Mutating a nanobody against a TfoX-like protein

The target is a TfoX-like protein from Solirubrobacter: MAYDERVAERVRELIAVRPDVVEKRMFGGLGWMLRGNMAVGAMSTGGLLVRVEPEEVEALIREPHVGTFGREGSKPMKGFVVVEPDGLSEAEFADWVDRGCDRALSLPAK

The starting nanobody, numbered sequentially along its chain, is: QVQLVESGGGLVQPGGSLRLSCAASGFPVSSRVISWVRQAPGEGFEWVSSIFTDGSTDDGDSAKGRFTTSRDDAKNTLYLQMSNLQPEDTGVYYCATDVKTSKFDVRLSWGQGTQVTVSS

This is the structural model for those sequences.
Amino acid sequence: MAYDERVAERVRELIAVRPDVVEKRMFGGLGWMLRGNMAVGAMSTGGLLVRVEPEEVEALIREPHVGTFGREGSKPMKGFVVVEPDGLSEAEFADWVDRGCDRALSLPAK
Amino acid sequence: QVQLVESGGGLVQPGGSLRLSCAASGFPVSSRVISWVRQAPGEGFEWVSSIFTDGSTDDGDSAKGRFTTSRDDAKNTLYLQMSNLQPEDTGVYYCATDVKTSKFDVRLSWGQGTQVTVSS
Repeated sequence: MAYDERVAERVRELIAVRPDVVEKRMFGGLGWMLRGNMAVGAMSTGGLLVRVEPEEVEALIREPHVGTFGREGSKPMKGFVVVEPDGLSEAEFADWVDRGCDRALSLPAK
Repeated sequence: QVQLVESGGGLVQPGGSLRLSCAASGFPVSSRVISWVRQAPGEGFEWVSSIFTDGSTDDGDSAKGRFTTSRDDAKNTLYLQMSNLQPEDTGVYYCATDVKTSKFDVRLSWGQGTQVTVSS
């Protein structure tokens, strides 16, 4: 209800093999944390929030079904993109989840 | 444009009650999931509760049994009724929603917040 339940279930299936994942509700959505860093999130608007390298955002938003994330009225937040899952194959969705997880694991633990 | 304005905060003694308001403009409050979040001094944001488009609610651990989120669609306003307040509830309270600003772009919209101080 606070997030797209089908998107969340797809993430859970993919992320189940990873140790020490913490699922956390926030902002009416659902986030998956690795070592205290958000890797991916299921947003209430139906999108998949994905943590990425800040320098990658400009290139990634040129891809189909990828958009920016941030606070309204501000420049887009570096380090995150939103991916519309309806335009993705199962393999593409899995790749986005893995990208977010790998990026979160590359950060210092919190 | 999407705007959210919080009000109703103040100074209250432990055990007291407050009712916060979140006046929305630019969208019907019934058309989106809207959440209450809070931030204590020097800390990160904590999710308090959410109200869904169908009017159902979901509460964070800090809110269960003490806070009630409700919505008045005619006034386009969200409420947080807080009871049995404790010093740990001190902070700035915001209402927030996700908005699509294009087919793919998503933004968080917050108000300026309203201060709640619980002190003996």

All structures and binding effects described here come from computed predictions, and none has been measured.

What happens when the binder takes F104Y and R107L, both in its CDR3 loop?

Prediction: The mutant scores below the starting design, our first reference. The binder's Phe104 originally rests against target His65, Val66 and Glu84, while its Arg107 hydrogen-bonds to target Thr68 and lies along Gly70 to Glu72. Leucine has no polar side chain to offer there, but the mutant cannot be placed reliably, so the cause is uncertain.

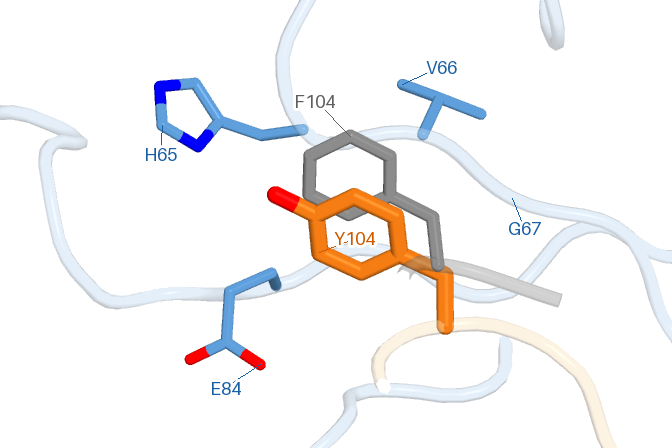
F104Y near target His65, Val66 and Glu84, with the old side chain in gray, the new one in orange and target residues in blue. In every panel, a dashed line is a polar contact in that particular model; a bond that most other predictions lack is treated as absent in the text.

How does F52Y in CDR2 fare with V106A in CDR3?

Prediction: Predicted affinity decreases. In the reference, binder Phe52 touches target Met1 and Ala2, and binder Val106 sits against a hydrophobic patch of target Met43, Phe69 and Val82. Alanine may be too small to cover that patch, though there is no dependable model of the mutant to show it.

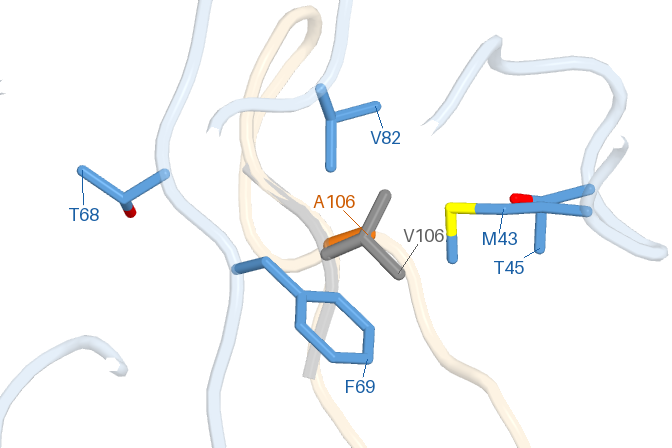
V106A beside target Met43, Phe69 and Val82.

What about F104S and V106F, both in CDR3?

Prediction: The predicted effect is negative. Serine gives up the ring that lies against target His65 and Val66, and phenylalanine may crowd the spot where the binder's backbone hydrogen-bonds to target Thr68 and Gly70. Both ideas are inferences from the reference, because the mutant's position is unresolved.

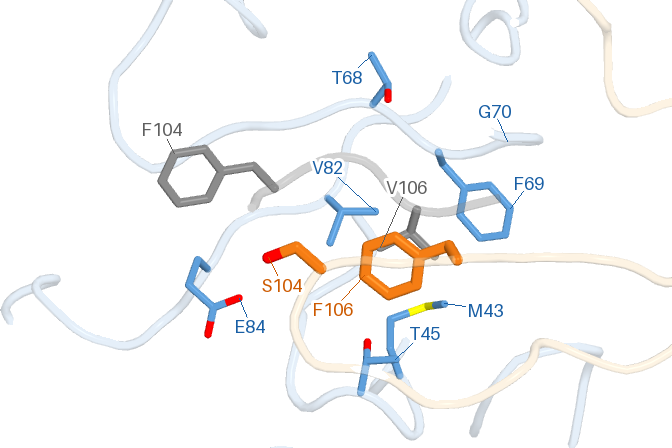
V106F and F104S with target Met43, Phe69, Val82 and Glu84.

What do D98L and S109P do in the same loop?

Prediction: They bring a predicted loss. Binder Asp98 hydrogen-bonds to target Ser44, and binder Ser109 to target Glu72. Neither new side chain can hydrogen-bond, and proline also restricts the backbone. Either change could matter, and no trustworthy complex emerges to tell them apart.

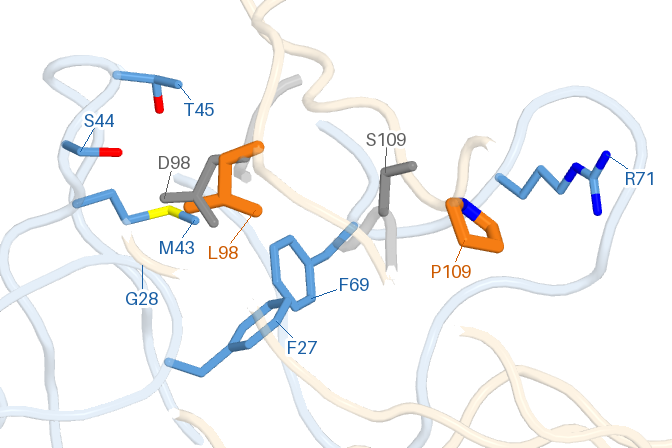
D98L and S109P with target Met43, Ser44, Thr45 and Arg71.

And if CDR3 takes D98E and K103R?

Prediction: Predicted affinity increases greatly, and this mutant becomes the reference. Where Asp98 bonds only to target Ser44, Glu98 hydrogen-bonds to the side chains and backbones of both Ser44 and Thr45 and also touches Met43. Its extra methylene seems to carry the carboxylate within reach of this cluster of donors. Binder position 103 makes no lasting contact as lysine or arginine, so the visible change is at 98, although the pair does not isolate its effect.

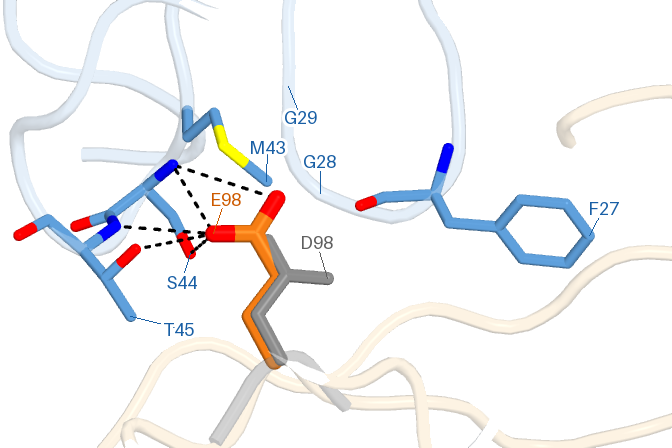
D98E beside target Met43, Ser44 and Thr45.

Where does P28T in CDR1, with F104R in CDR3, leave the binder?

Prediction: It scores far below the new reference. Binder position 28 has no steady hold on the target before or after. Arg104 keeps phenylalanine's contacts with target His65 and Glu84 and adds a backbone bond to Thr68, but lets go of Pro64 and Val66. Elsewhere, binder Trp47 and Phe52 gain contacts, while Val33, Ser35 and Val37 lose theirs with target Ser44, Gly28 and Phe27, respectively. That rearrangement may be the cost.

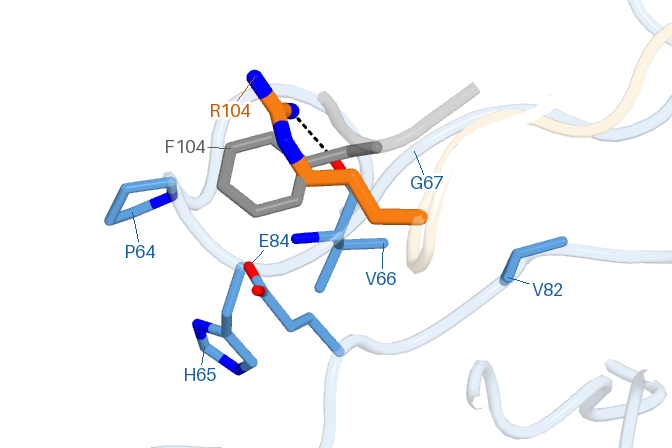
F104R near target Pro64, His65, Val66 and Glu84.

What if F104R comes with D58E in CDR2?

Prediction: Predicted affinity is lower than for the reference. Glu58 retains aspartate's salt bridge to target Arg25 and touches Lys24, while Arg104 hydrogen-bonds to the backbone of target Pro64 and Thr68. However, the binder shifts, picking up other contacts but losing the same ones at its Val33, Ser35 and Val37. The longer acid may fit only with that shift.

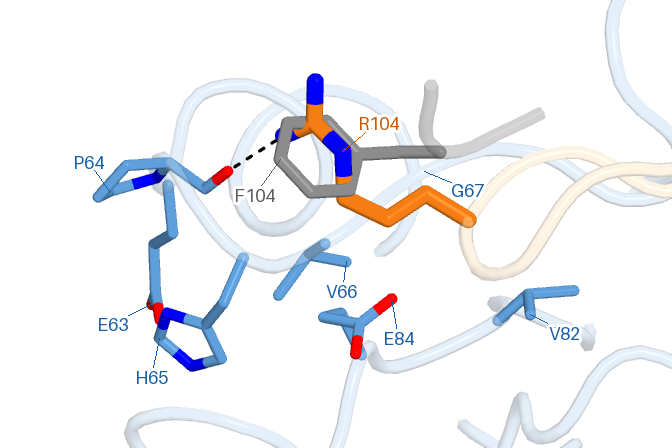
F104R with target Glu63, Pro64, His65 and Glu84.

How does the binder respond to D58N in CDR2 and S109N in CDR3?

Prediction: There is a large predicted loss. Neutral Asn58 cannot form the salt bridge and only grazes target Arg25. Asn109 still touches target Glu72 but lacks serine's hydrogen bond to it. Losing polar anchors on separate loops plausibly explains the drop.

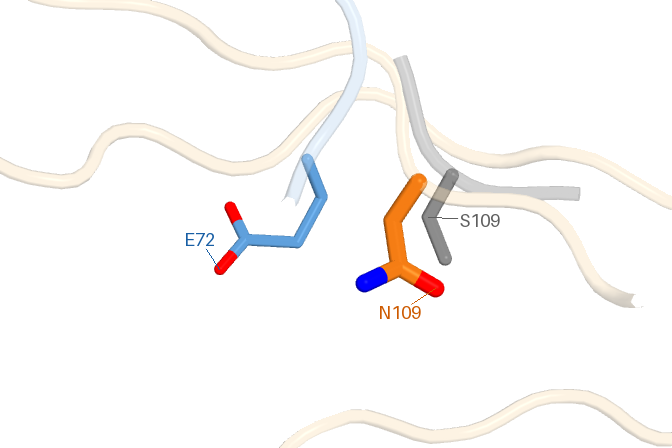
S109N next to target Glu72.

What comes of V33W in CDR1 with D105H in CDR3?

Prediction: The predicted effect is strongly negative. Binder Val33 fits against target Ala2, Gly28 and Ser44, and binder Asp105 hydrogen-bonds to the backbone and side chain of target Thr68. Tryptophan may be too bulky for valine's place, but the mutant has no reliable bound structure to confirm this.

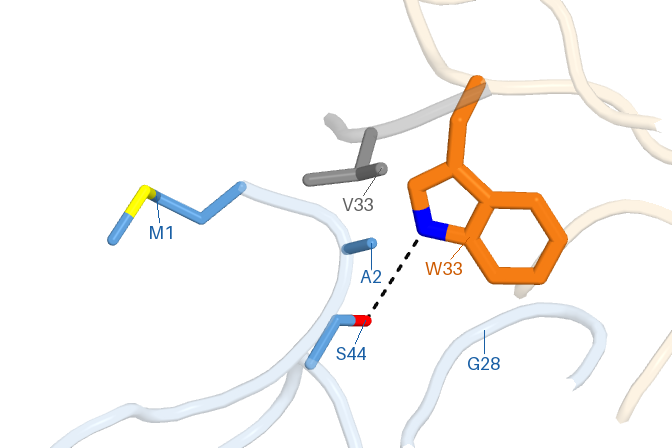
V33W among target Met1, Ala2, Gly28 and Ser44.

What does F52L in CDR2 do alongside F104R?

Prediction: The pair gives a predicted gain and is carried forward as the reference. Leu52 touches target Met1 and Ala2, as phenylalanine does. Arg104 leaves target His65 and Glu84, stays against Pro64 and Val66, and hydrogen-bonds to the backbone of Ile61 and Glu63, whose carbonyl oxygens suit its guanidinium group. Binder Asp58 and Glu98 also gain packing, although Val106 loses touch with target Phe69. Since F104R also appears in mutants that score lower, its value seems to depend on its partner and on where it settles.

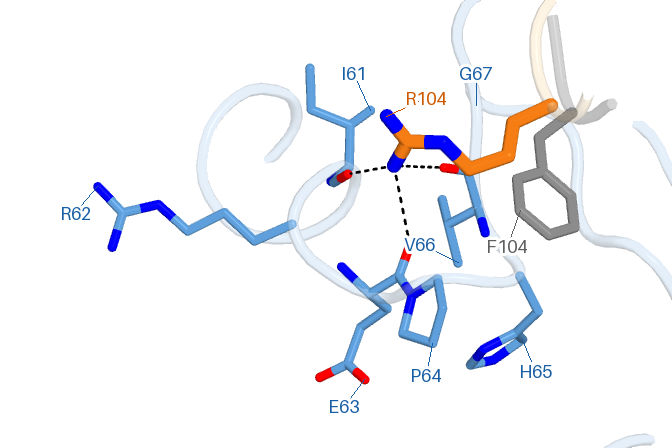
F104R along the target stretch from Ile61 to Gly67.

How about V33I in CDR1 and D105V in CDR3?

Prediction: Predicted affinity decreases sharply. Isoleucine enlarges the side chain facing target Ala2 and Ser44, and valine removes a polar side chain at target Thr68. The result fits the idea of limited room at binder position 33, but the mutant's placement is uncertain and D105V could equally be responsible.

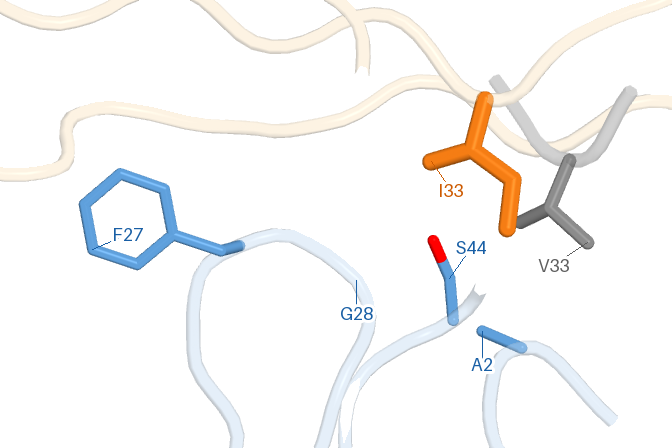
V33I near target Ala2, Gly28 and Ser44.

What follows from L52V in CDR2 and A96L at the base of CDR3?

Prediction: This mutant scores above the reference and replaces it. Val52 only brushes target Met1 and Ala2, so close packing there appears dispensable. Leu96 meets target Phe27, as alanine does, but offers the ring more hydrophobic surface. Binder Val106 also regains target Phe69. Fuller packing on these aromatic residues is a reasonable explanation, though neither mutation is tested alone.

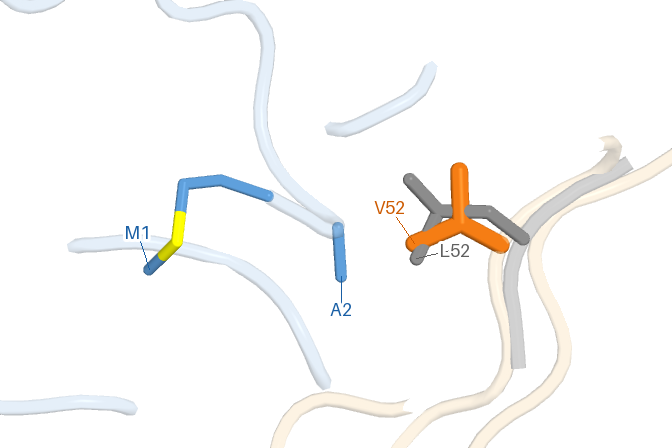
L52V beside target Met1 and Ala2.

What is the effect of E98M and D105S in CDR3?

Prediction: Predicted affinity is much lower. Met98 lies against target Gly28, Met43 and Phe69, but glutamate's hydrogen bonds to Ser44 and Thr45 are gone. Ser105 preserves the bonds to target Thr68, which makes position 98 the likelier cause. Binder Asp58 also loses its hold on target Met1 and Ala2.

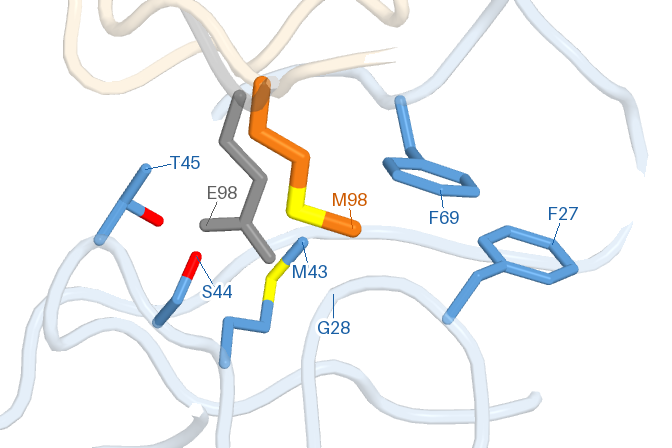
E98M with target Gly28, Met43, Ser44, Thr45 and Phe69.

How do V52I in CDR2 and L108D in CDR3 compare with the reference?

Prediction: Together they score far below it. Ile52 restores packing on target Met1 and Ala2. Asp108 keeps leucine's backbone bonds to target Gly70 and Glu72 and its contact with Phe69, but both it and binder Leu96 lose target Phe27. A charge beside these aromatic rings is probably costly, since it must shed water without finding a charged partner.

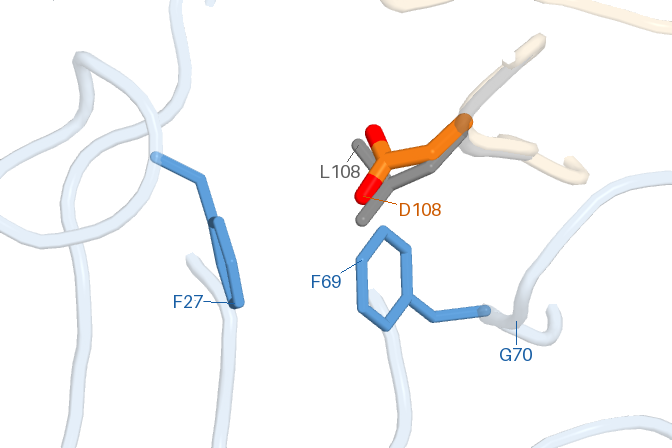
L108D near target Phe27, Phe69 and Gly70.

What happens with S35Y in CDR1 and L108V in CDR3?

Prediction: The predicted loss is large. Binder Ser35 scarcely meets the target, whereas Tyr35 contacts target Gly28 and hydrogen-bonds to the backbone of Ala2. Binder Asp58 loses its own bond to Ala2, perhaps displaced by the ring. Val108 keeps its backbone bonds, but neither it nor binder Trp110 now reaches target Phe27, suggesting that length matters at 108 as well as hydrophobicity.

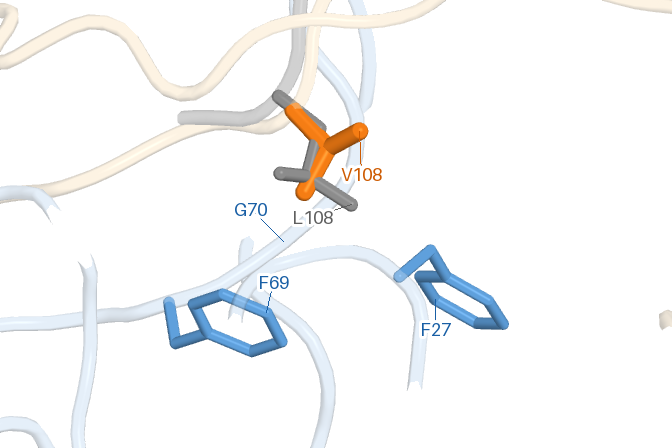
L108V with target Phe27, Phe69 and Gly70.

And S35R in CDR1 with E98Y in CDR3?

Prediction: Predicted affinity decreases steeply. Arginine puts a long, charged side chain near target Phe27 and Gly28, and tyrosine is unlikely to reproduce glutamate's bonds to target Ser44 and Thr45. Crowding is plausible at either site, but how this mutant would sit remains unclear.

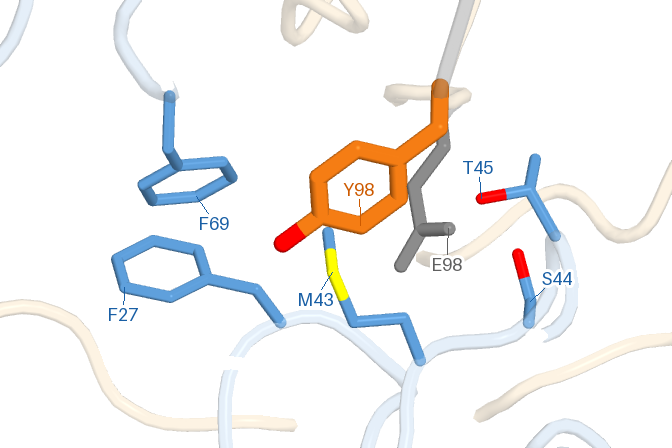
E98Y, overlaid on the reference's pose, near target Met43, Ser44 and Thr45.

What do D58S in CDR2 and R103V in CDR3 change?

Prediction: Their predicted effect is negative. Ser58 gives up the salt bridge to target Arg25, along with aspartate's contacts to Met1 and Ala2. Some packing is also lost at binder Glu98, Val106 and Trp110. Val103, like arginine, has no stable target contact, so the missing acid is the more apparent explanation.

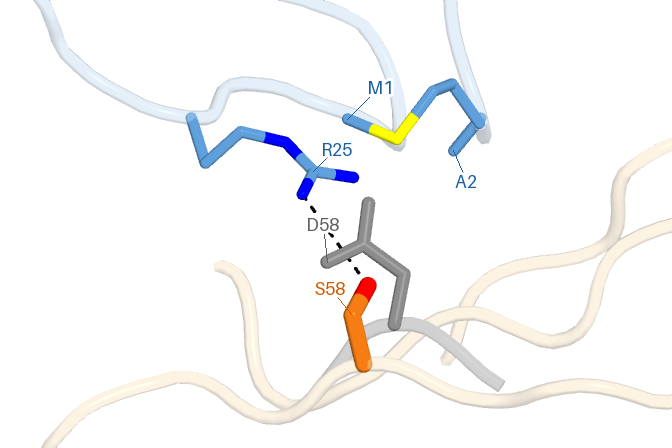
D58S beside target Met1, Ala2 and Arg25.

How does E98M fare when paired with D105H in CDR3?

Prediction: The mutant scores far below the reference. His105 maintains the hydrogen bonds to target Thr68 and adds packing on Gly67. Met98 again trades glutamate's bonds to target Ser44 and Thr45 for nonpolar contact, which apparently does not compensate. Binder Asp58 also loses target Met1 and Ala2, and binder Arg107 loses target Arg71.

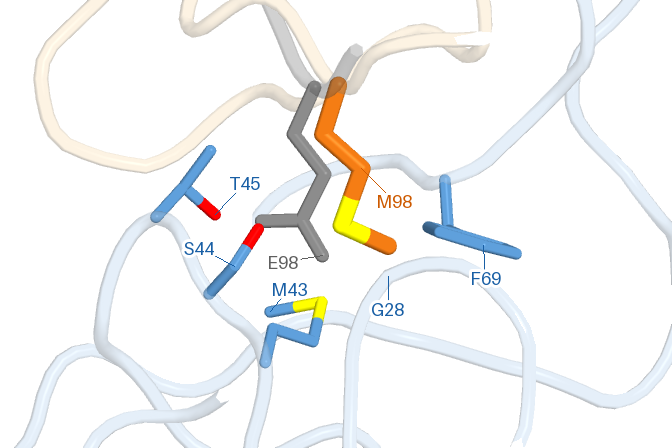
E98M among target Gly28, Met43, Ser44, Thr45 and Phe69.

The best design overall is the reference set by L52V and A96L. It differs from the start by F52V, A96L, D98E, K103R and F104R, has a confidently modelled interface, and has much higher predicted affinity. Its sequence is: QVQLVESGGGLVQPGGSLRLSCAASGFPVSSRVISWVRQAPGEGFEWVSSIVTDGSTDDGDSAKGRFTTSRDDAKNTLYLQMSNLQPEDTGVYYCLTEVKTSRRDVRLSWGQGTQVTVSS

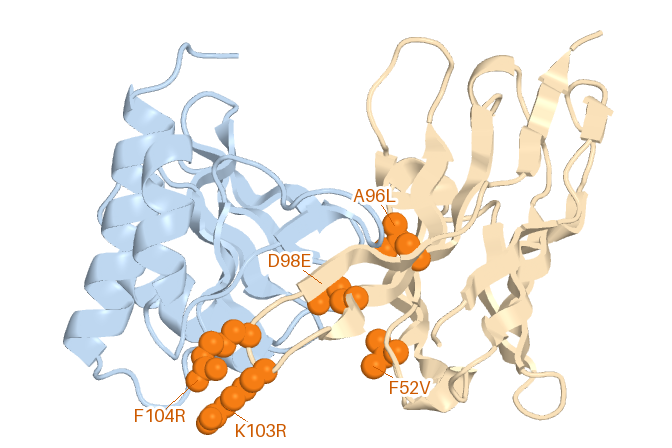
The whole final complex, with the target in pale blue, the binder in pale orange and side chains that differ from the start as orange spheres.

Against this target, the predictions favor a binder whose CDR3 pairs its backbone with target Thr68, Gly70 and Glu72, supported by polar residues at binder positions 105, 107 and 109. They favor medium-sized hydrophobic side chains nearby: Val106 for target Met43, Phe69 and Val82, and Leu96 and Leu108 for target Phe27, which the binder's framework residues Val37, Phe45 and Trp110 also surround.

The favored polar anchors are acids of particular lengths, with binder Glu98 reaching target Ser44 and Thr45, and binder Asp58 pairing with target Arg25. Binder Lys100, never varied, adds a salt bridge to target Glu84. Arginine at binder position 104 can engage the target backbone around Pro64, though it features in a predicted gain only alongside a smaller residue at 52.

The predictions disfavor removing either acid, enlarging binder positions 33 or 35, resizing Val106, and shortening or charging Leu108. Because every mutant carries a pair of mutations, each of these preferences is an inference, best supported where different pairs agree.